The binder covered a patch of helices and adjoining loops on a DinB-like domain-containing protein from Thermosporothrix, where aromatic and aliphatic side chains lay among polar and charged ones. It was a 92-residue minibinder that approached this surface with several strands and a loop. All structures and effects described here were computed, and none was confirmed by experiment.

Target sequence: MDSRNILYPTIKRNTGVILQQTDTLKNEDSFLQPPVRGNCMNWILGHILCFRERMLFILGNTQLALPETTRTLYTRDSEPITRYDPQLPTLEQLLSELKRAQALLKESLQAATPELLTQEVNGDTVLSLLHQMVWHETYHVGQLELLRQLAGTNDKVI

Starting binder: GKKEYETRVVKAVVRNPDGTSSEAEIIVLVNLDDGEVEVVMVVPGVKPKPGATVDFEVDGRKFRAEILSVEPIDPSDDSYVFLDVKVTPLDN

Here is the predicted structure of the unmutated complex.
């Protein structure tokens, strides 16, 4: 049983759900605000993308190469995103980058050695940290269904 | 060219602006072509803050990373944090 065989299928499934929940949406739909405390879809997707880059960094891969401005737009403490801004990636750009990040993660997880993945960091393993990050991504993917409904789609895509 | 990186876990000392310090383990990337080092993630003990420094060694070379921002790896647990840093070599 190879732990890599668990991480990548989840990442792939998450990308699939992202694509389903964003299907037919326009860029402006990704800025719709929930009527309660929460982040818009643009932030959620950007946040997932930035964390995919961090997983790649842990795996020794720097090829995603997100702009520094992108990395600052999507942090926990970043300014709220409430409308389109030319500095923000568009929905189309975010989806394109998320697919590219998935492909890089596939390559990096296939290339990762048991020595790297079992290496201890403060009593945990690199693999357990990657698993925690995939859990974090899945948490955010789960938010997309409700955000999709703000666009008035009133549909069930999964 | 294609750059190759190696991920390393190294021991480090975190020093916060308030004068507190602790030992930690950090994940770094080492560029195999030119030896440049980037910090990826830091690890617990004392929670690092912006303005803190992280001193560490890779292959006998000493470095200092100045912490610019900190983000936990998930919203429920700040035991592990990603850092945005500026890394400066301490020896030549």

Each mutant was built on, and compared with, the best design so far, called the incumbent.

## Mutant 1: E38Q and Y80K

Together, E38Q and Y80K were predicted to boost binding. Binder Tyr80 had hydrogen-bonded to the target's Asp124 and Val121 backbone. Lys80 instead formed a salt bridge with Asp124, still lying against Leu129 and also reaching Gln132. Binder Gln38 rested on target Phe57, where Glu38 had made no steady contact. Either the charge pair or the added packing could have helped, and both edits were carried forward.

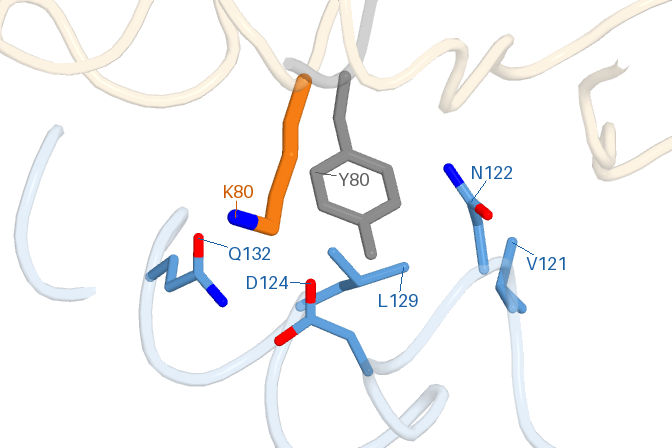
Y80K beside target Val121, Asp124, Leu129 and Gln132, with the old side chain gray, the new one orange and target residues blue. Here and below, any dashes link polar atoms that lie close in one sampled model; the description keeps to bonds found in a majority of the models.

## Mutant 2: Y5W and V43E

The modelled interaction got much weaker with Y5W and V43E. Binder Trp5 kept the tyrosine's contact with target Thr62 and added a hydrogen bond. Binder Val43 had packed against target Val121 and Asn122; Glu43 gained a hydrogen bond to Asn122 but left Val121 and brought negative charge close to Asp124. Repulsion and lost packing were plausible causes, though the tryptophan may have contributed.

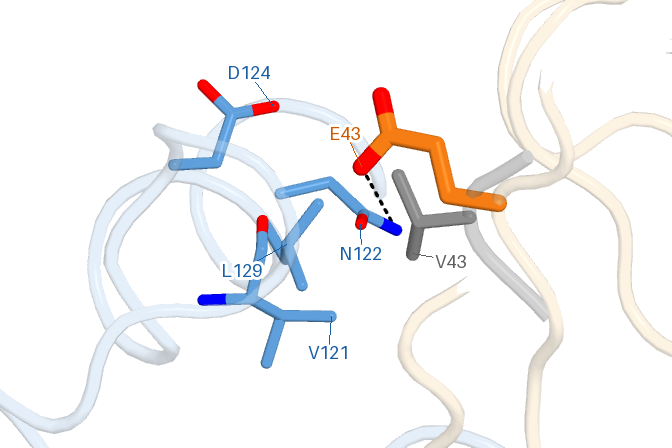
V43E near target Val121, Asn122, Asp124 and Leu129.

## Mutant 3: E25D and E71K

The pair E25D and E71K was predicted to be damaging. Binder Asp25 preserved the glutamate's hydrogen bond to the target's Asn122 backbone. Binder Glu71 had touched target Phe51, Thr75 and Arg76, accepting a backbone hydrogen bond from the last. Lys71 kept only Phe51 and sat near the like-charged Arg54, making the charge reversal the likelier culprit.

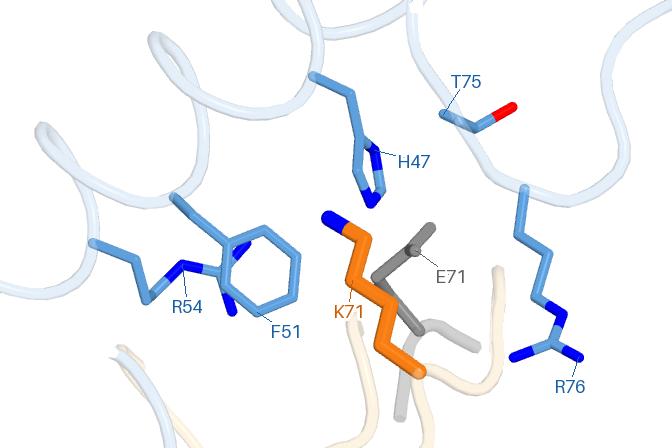
E71K among target Phe51, Arg54, Thr75 and Arg76.

## Mutant 4: E25T and L29F

Combining E25T with L29F was predicted to diminish binding sharply. Binder Thr25 touched target Val121 but lacked the glutamate's hydrogen bond to Asn122, and binder Val43 lost its backbone bond to that residue too. Binder Phe29 stayed on target Phe57 while trading the leucine's contact with Gly60 for Thr62. The loosened hold on Asn122, the bulkier ring, or both could have been responsible.

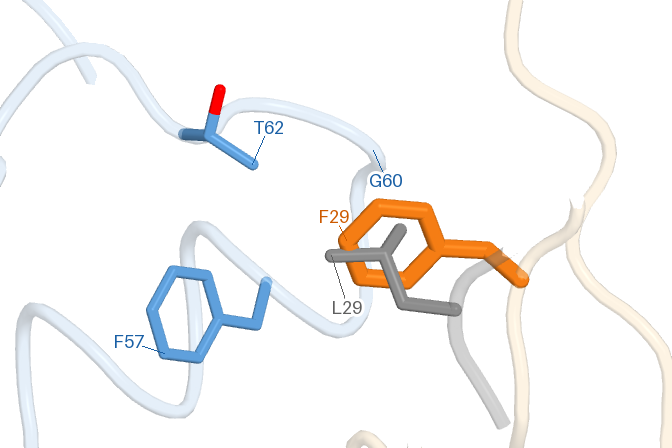
L29F beside target Phe57, Gly60 and Thr62.

## Mutant 5: V9T and L29R

With V9T and L29R, the modelled interaction got weaker. Binder Thr9 exchanged the valine's packing on target Val121 for hydrogen bonds to Gln119 and the Glu120 backbone. Binder Arg29 only grazed Phe57 and Gly60, against which leucine had sat, and nearby binder Thr7 lost backbone hydrogen bonds to the target. A long, charged side chain seemed a poor match for this nonpolar spot.

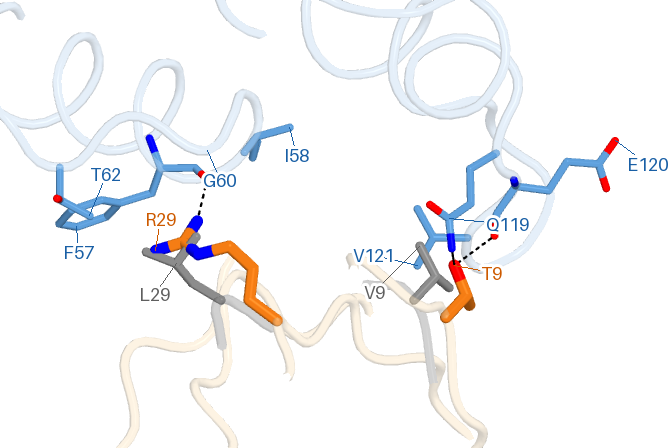
V9T and L29R with target Phe57, Gly60, Gln119, Glu120 and Val121.

## Mutant 6: E25A and E71G

Predicted binding diminished when E25A was paired with E71G. Binder Ala25 lay against target Val121 and Asn122 but could not supply the side-chain hydrogen bond. Binder Gly71 merely brushed target Arg76, giving up the glutamate's packing and hydrogen bond. Both edits removed interactions, so the cost could not be assigned to one.

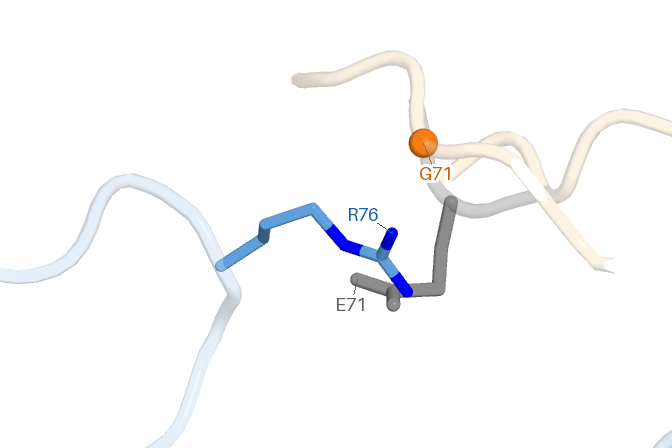
E71G near target Arg76, with the old binder laid onto the new pose.

## Mutant 7: R8K

R8K was predicted to be tolerated, with no clear gain or loss. Neither side chain at this binder strand position touched the target steadily, and the charge was conserved. Neighbouring Thr7 lost a hydrogen bond to the target's Phe57 backbone at no evident cost. The incumbent stayed.

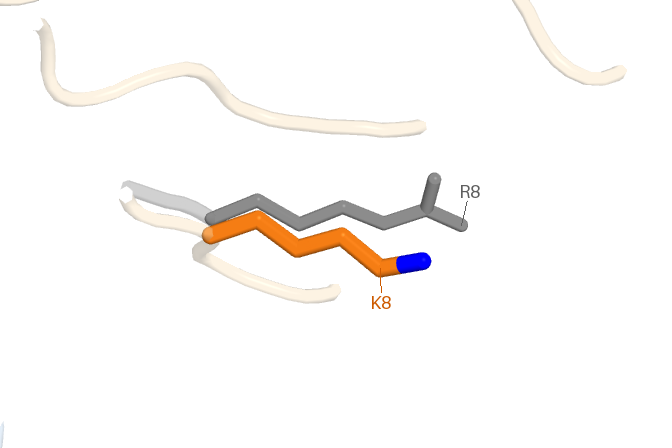
R8K, with no target residue close enough to be drawn.

## Mutant 8: P44F and P72Q

The modelled interaction was essentially unchanged by P44F and P72Q. Binder Pro44 had hardly reached target Asn122; Phe44 made a backbone hydrogen bond to it as binder Val43 lost one, perhaps an even exchange. Binder Gln72 only skimmed target Arg76, on which the proline had rested. Neither proline appeared essential, and neither edit was adopted.

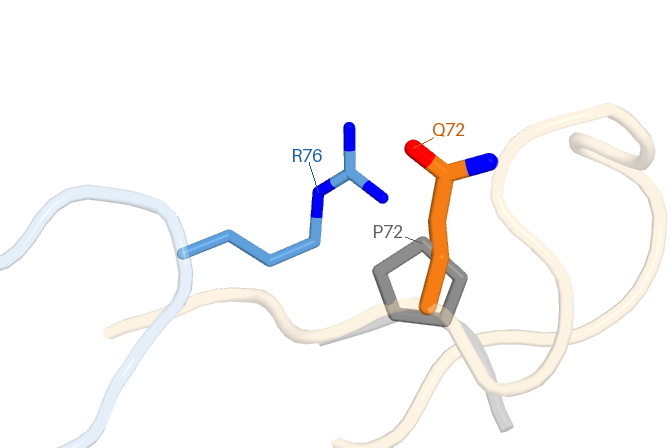
P72Q beside target Arg76.

## Mutant 9: V9T

On its own, V9T was predicted to be tolerated, leaving the incumbent in place. Binder Val9 had touched target Gln119 and Val121, and the similarly shaped threonine kept Val121, this time without hydrogen bonds. Since the incumbent was the same as for mutant 5, the result pointed to L29R as the main liability there.

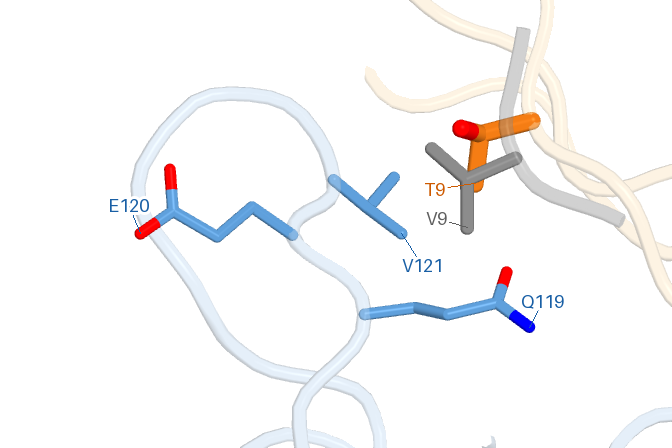
V9T near target Gln119, Glu120 and Val121.

## Mutant 10: P44A and D74N

P44A with D74N was predicted to be advantageous. Binder Ala44, like the proline, scarcely met target Asn122. In the binder's loop, Asp74 had touched target Trp135, and Asn74 added His136. Binder Ile73 also gained Met133, and Glu71 formed a salt bridge with target Arg54. A neutral amide may have settled better against the two rings, though its effect was not isolated. Both edits joined the incumbent.

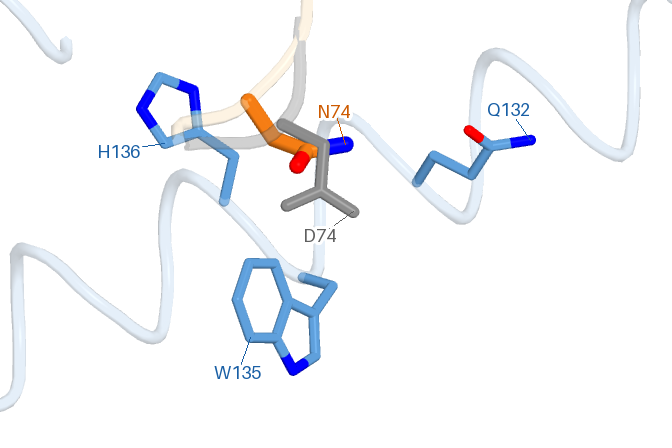
D74N beside target Gln132, Trp135 and His136.

## Mutant 11: Y5E

Y5E made the modelled interaction weaker. Binder Glu5 still touched target Thr62 and gained a hydrogen bond that tyrosine had lacked, while farther away binder Glu71 lost its salt bridge. The local contacts did not explain the decline, although burying a carboxylate in place of a ring may have cost more than the bond returned.

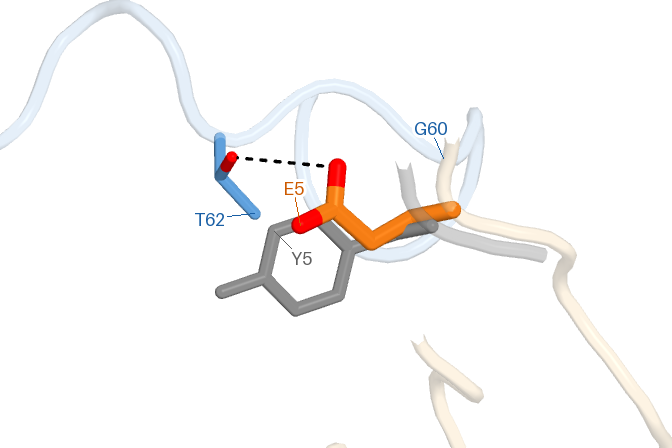
Y5E near target Gly60 and Thr62.

## Mutant 12: L29W and F82R

L29W and F82R together were predicted to be severely damaging. Binder Leu29 had sat against target Phe57 and Gly60, and binder Phe82 among Phe51, Arg54, Ile58 and Met133. The mutant could not be placed reliably on the target, so its contacts were unknown. Crowding by tryptophan, or an arginine in a largely hydrophobic site beside Arg54, could each have disrupted the fit.

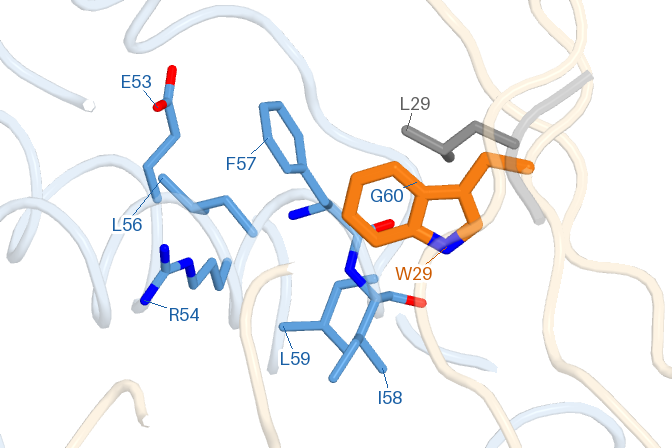
L29W near target Phe57, Ile58 and Gly60, with the mutant laid onto the earlier design's pose.

## Mutant 13: V40I

Predicted binding held level with V40I. Valine and isoleucine at this binder position both leaned on target Phe57, so the extra carbon apparently fitted without finding a new partner. Val40 was retained.

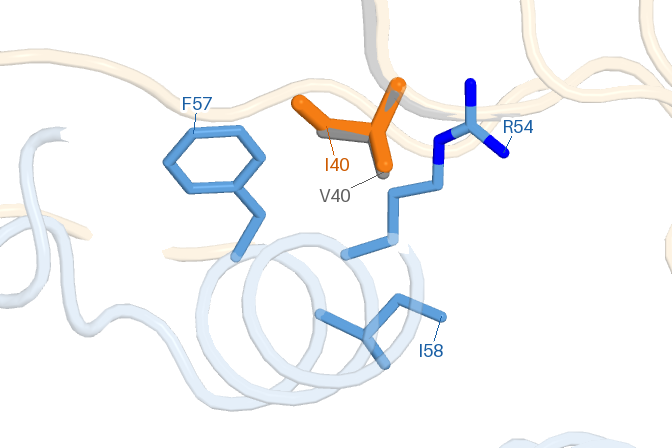
V40I beside target Arg54, Phe57 and Ile58.

## Mutant 14: E71R and F82S

Introducing E71R and F82S was predicted to diminish binding. Binder Arg71 reached target His47 but replaced the salt bridge to Arg54 with like-charge proximity and lost the Arg76 backbone bond. Binder Ser82 hydrogen-bonded to Arg54 while abandoning the phenylalanine's contacts with Phe51, Ile58 and Met133. Repulsion and an underfilled hydrophobic site were both reasonable explanations.

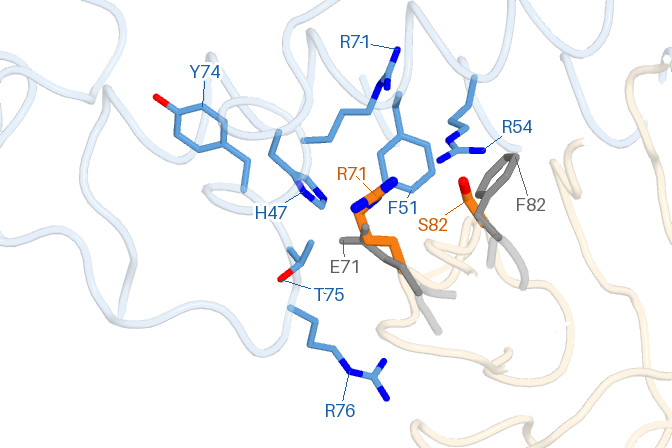
E71R and F82S among target His47, Phe51, Arg54, Thr75 and Arg76.

## Mutant 15: I73R and P75A

The modelled interaction became far weaker after I73R and P75A. Binder Ile73 had packed on target Leu129 and Met133, with a backbone hydrogen bond to His136. Arg73 gave these up for a salt bridge with Asp124 and a hydrogen bond to Gln132, while binder Ala75 lost the proline's contact with His136. The new polar bonds apparently could not replace the loop's packing.

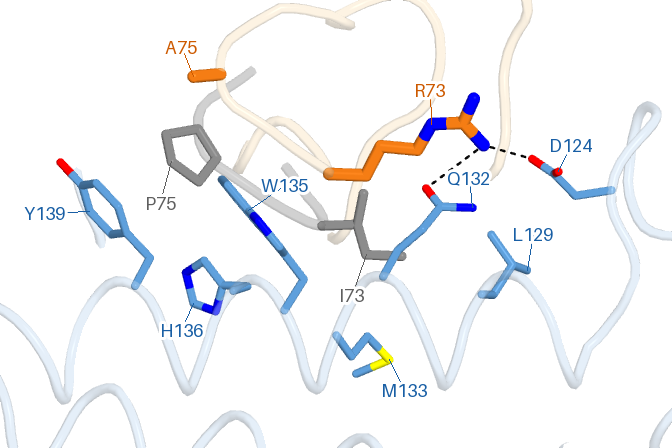
I73R and P75A near target Asp124, Leu129, Gln132, Met133 and His136.

## Mutant 16: E71Q and I73V

E71Q with I73V was predicted to be damaging. Binder Gln71 kept the hydrogen bond to target Arg76 but lost Phe51 and the Arg54 salt bridge. The shorter binder Val73 held its backbone bond to His136 yet no longer reached Leu129 or Met133. Charge, reach or both seemed to matter even in these conservative edits.

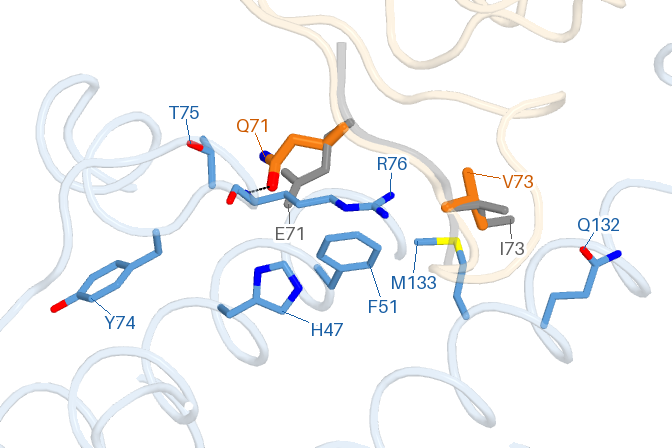
E71Q and I73V with target Phe51, Thr75, Arg76, Gln132 and Met133.

## Mutant 17: S79K

S79K was predicted to boost binding, and it entered the incumbent. Neither serine nor lysine at this binder loop position contacted the target steadily. Adjacent Lys80 gained a hydrogen bond to target Gln132 and shed its packing on Asp124 and Leu129, while binder Glu71 went from a salt bridge to simple packing against Arg54. These shifts gave no clear explanation; an indirect effect on loop shape or charge was possible.

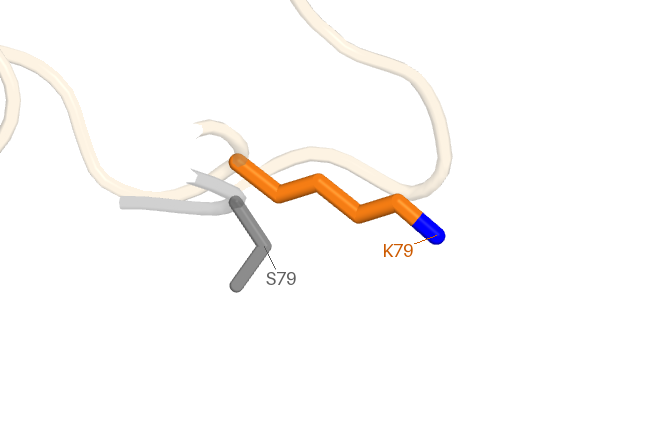
S79K, with no target residue near enough to be drawn.

## Mutant 18: K80Y

The reversion K80Y made the modelled interaction much weaker. Binder Tyr80 regained hydrogen bonds to target Val121 and Asp124 and packed on Leu129, but the lysine's Asp124 salt bridge and Gln132 bond disappeared. Binder Glu25 and Val43 also lost Val121, and Ile27 lost Ile58. This single edit favored lysine, probably for its charge and perhaps because the ring displaced neighbouring contacts.

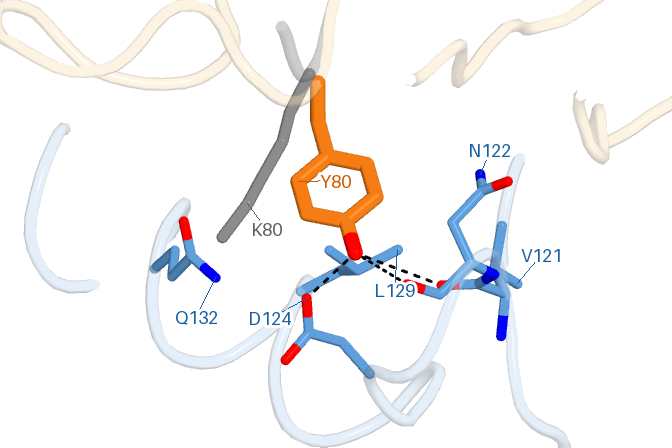
K80Y beside target Val121, Asn122, Asp124, Leu129 and Gln132.

## What the predictions favored

The best design was mutant 17, carrying E38Q, P44A, D74N, S79K and Y80K. Its modelled pose was confident, and it was predicted to bind far better than the start.

Final binder: GKKEYETRVVKAVVRNPDGTSSEAEIIVLVNLDDGEVQVVMVVAGVKPKPGATVDFEVDGRKFRAEILSVEPINPSDDKKVFLDVKVTPLDN

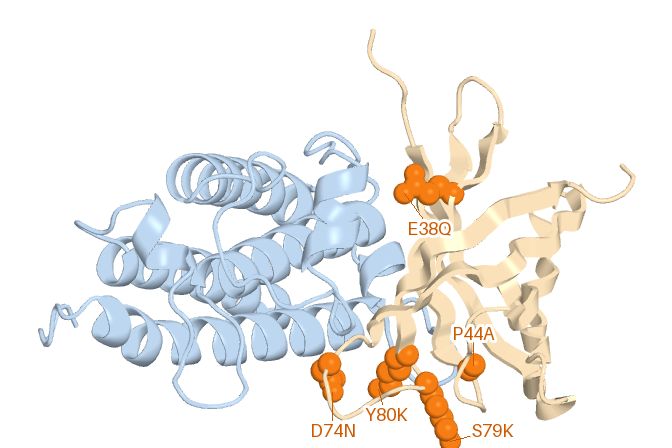
The final complex, with the target pale blue, the binder pale orange and side chains differing from the start as orange spheres.

The predictions favored a hydrophobic centre: binder Phe82 among target Phe51, Ile58 and Met133, Ile73 against Leu129 and Met133, Leu29 and a branched residue at position 40 on Phe57, and Val43 on Val121. Around it, they favored binder Lys80 opposite target Asp124, Glu71 beside Arg54 and the Arg76 backbone, and Glu25 bonded to Asn122. Binder Tyr5 was preferred to glutamate and Lys79 to serine, while Asn74 by target His136 came with a paired gain. Binder positions 8, 9, 44 and 72 accepted some change.

The features to avoid, mostly inferred from paired edits, were positive charge at binder position 71, negative charge at 43, bulkier or charged residues at 29, and shorter or polar ones at 73 and 82. Extra hydrogen bonds did not make up for lost packing or mismatched charge in these models.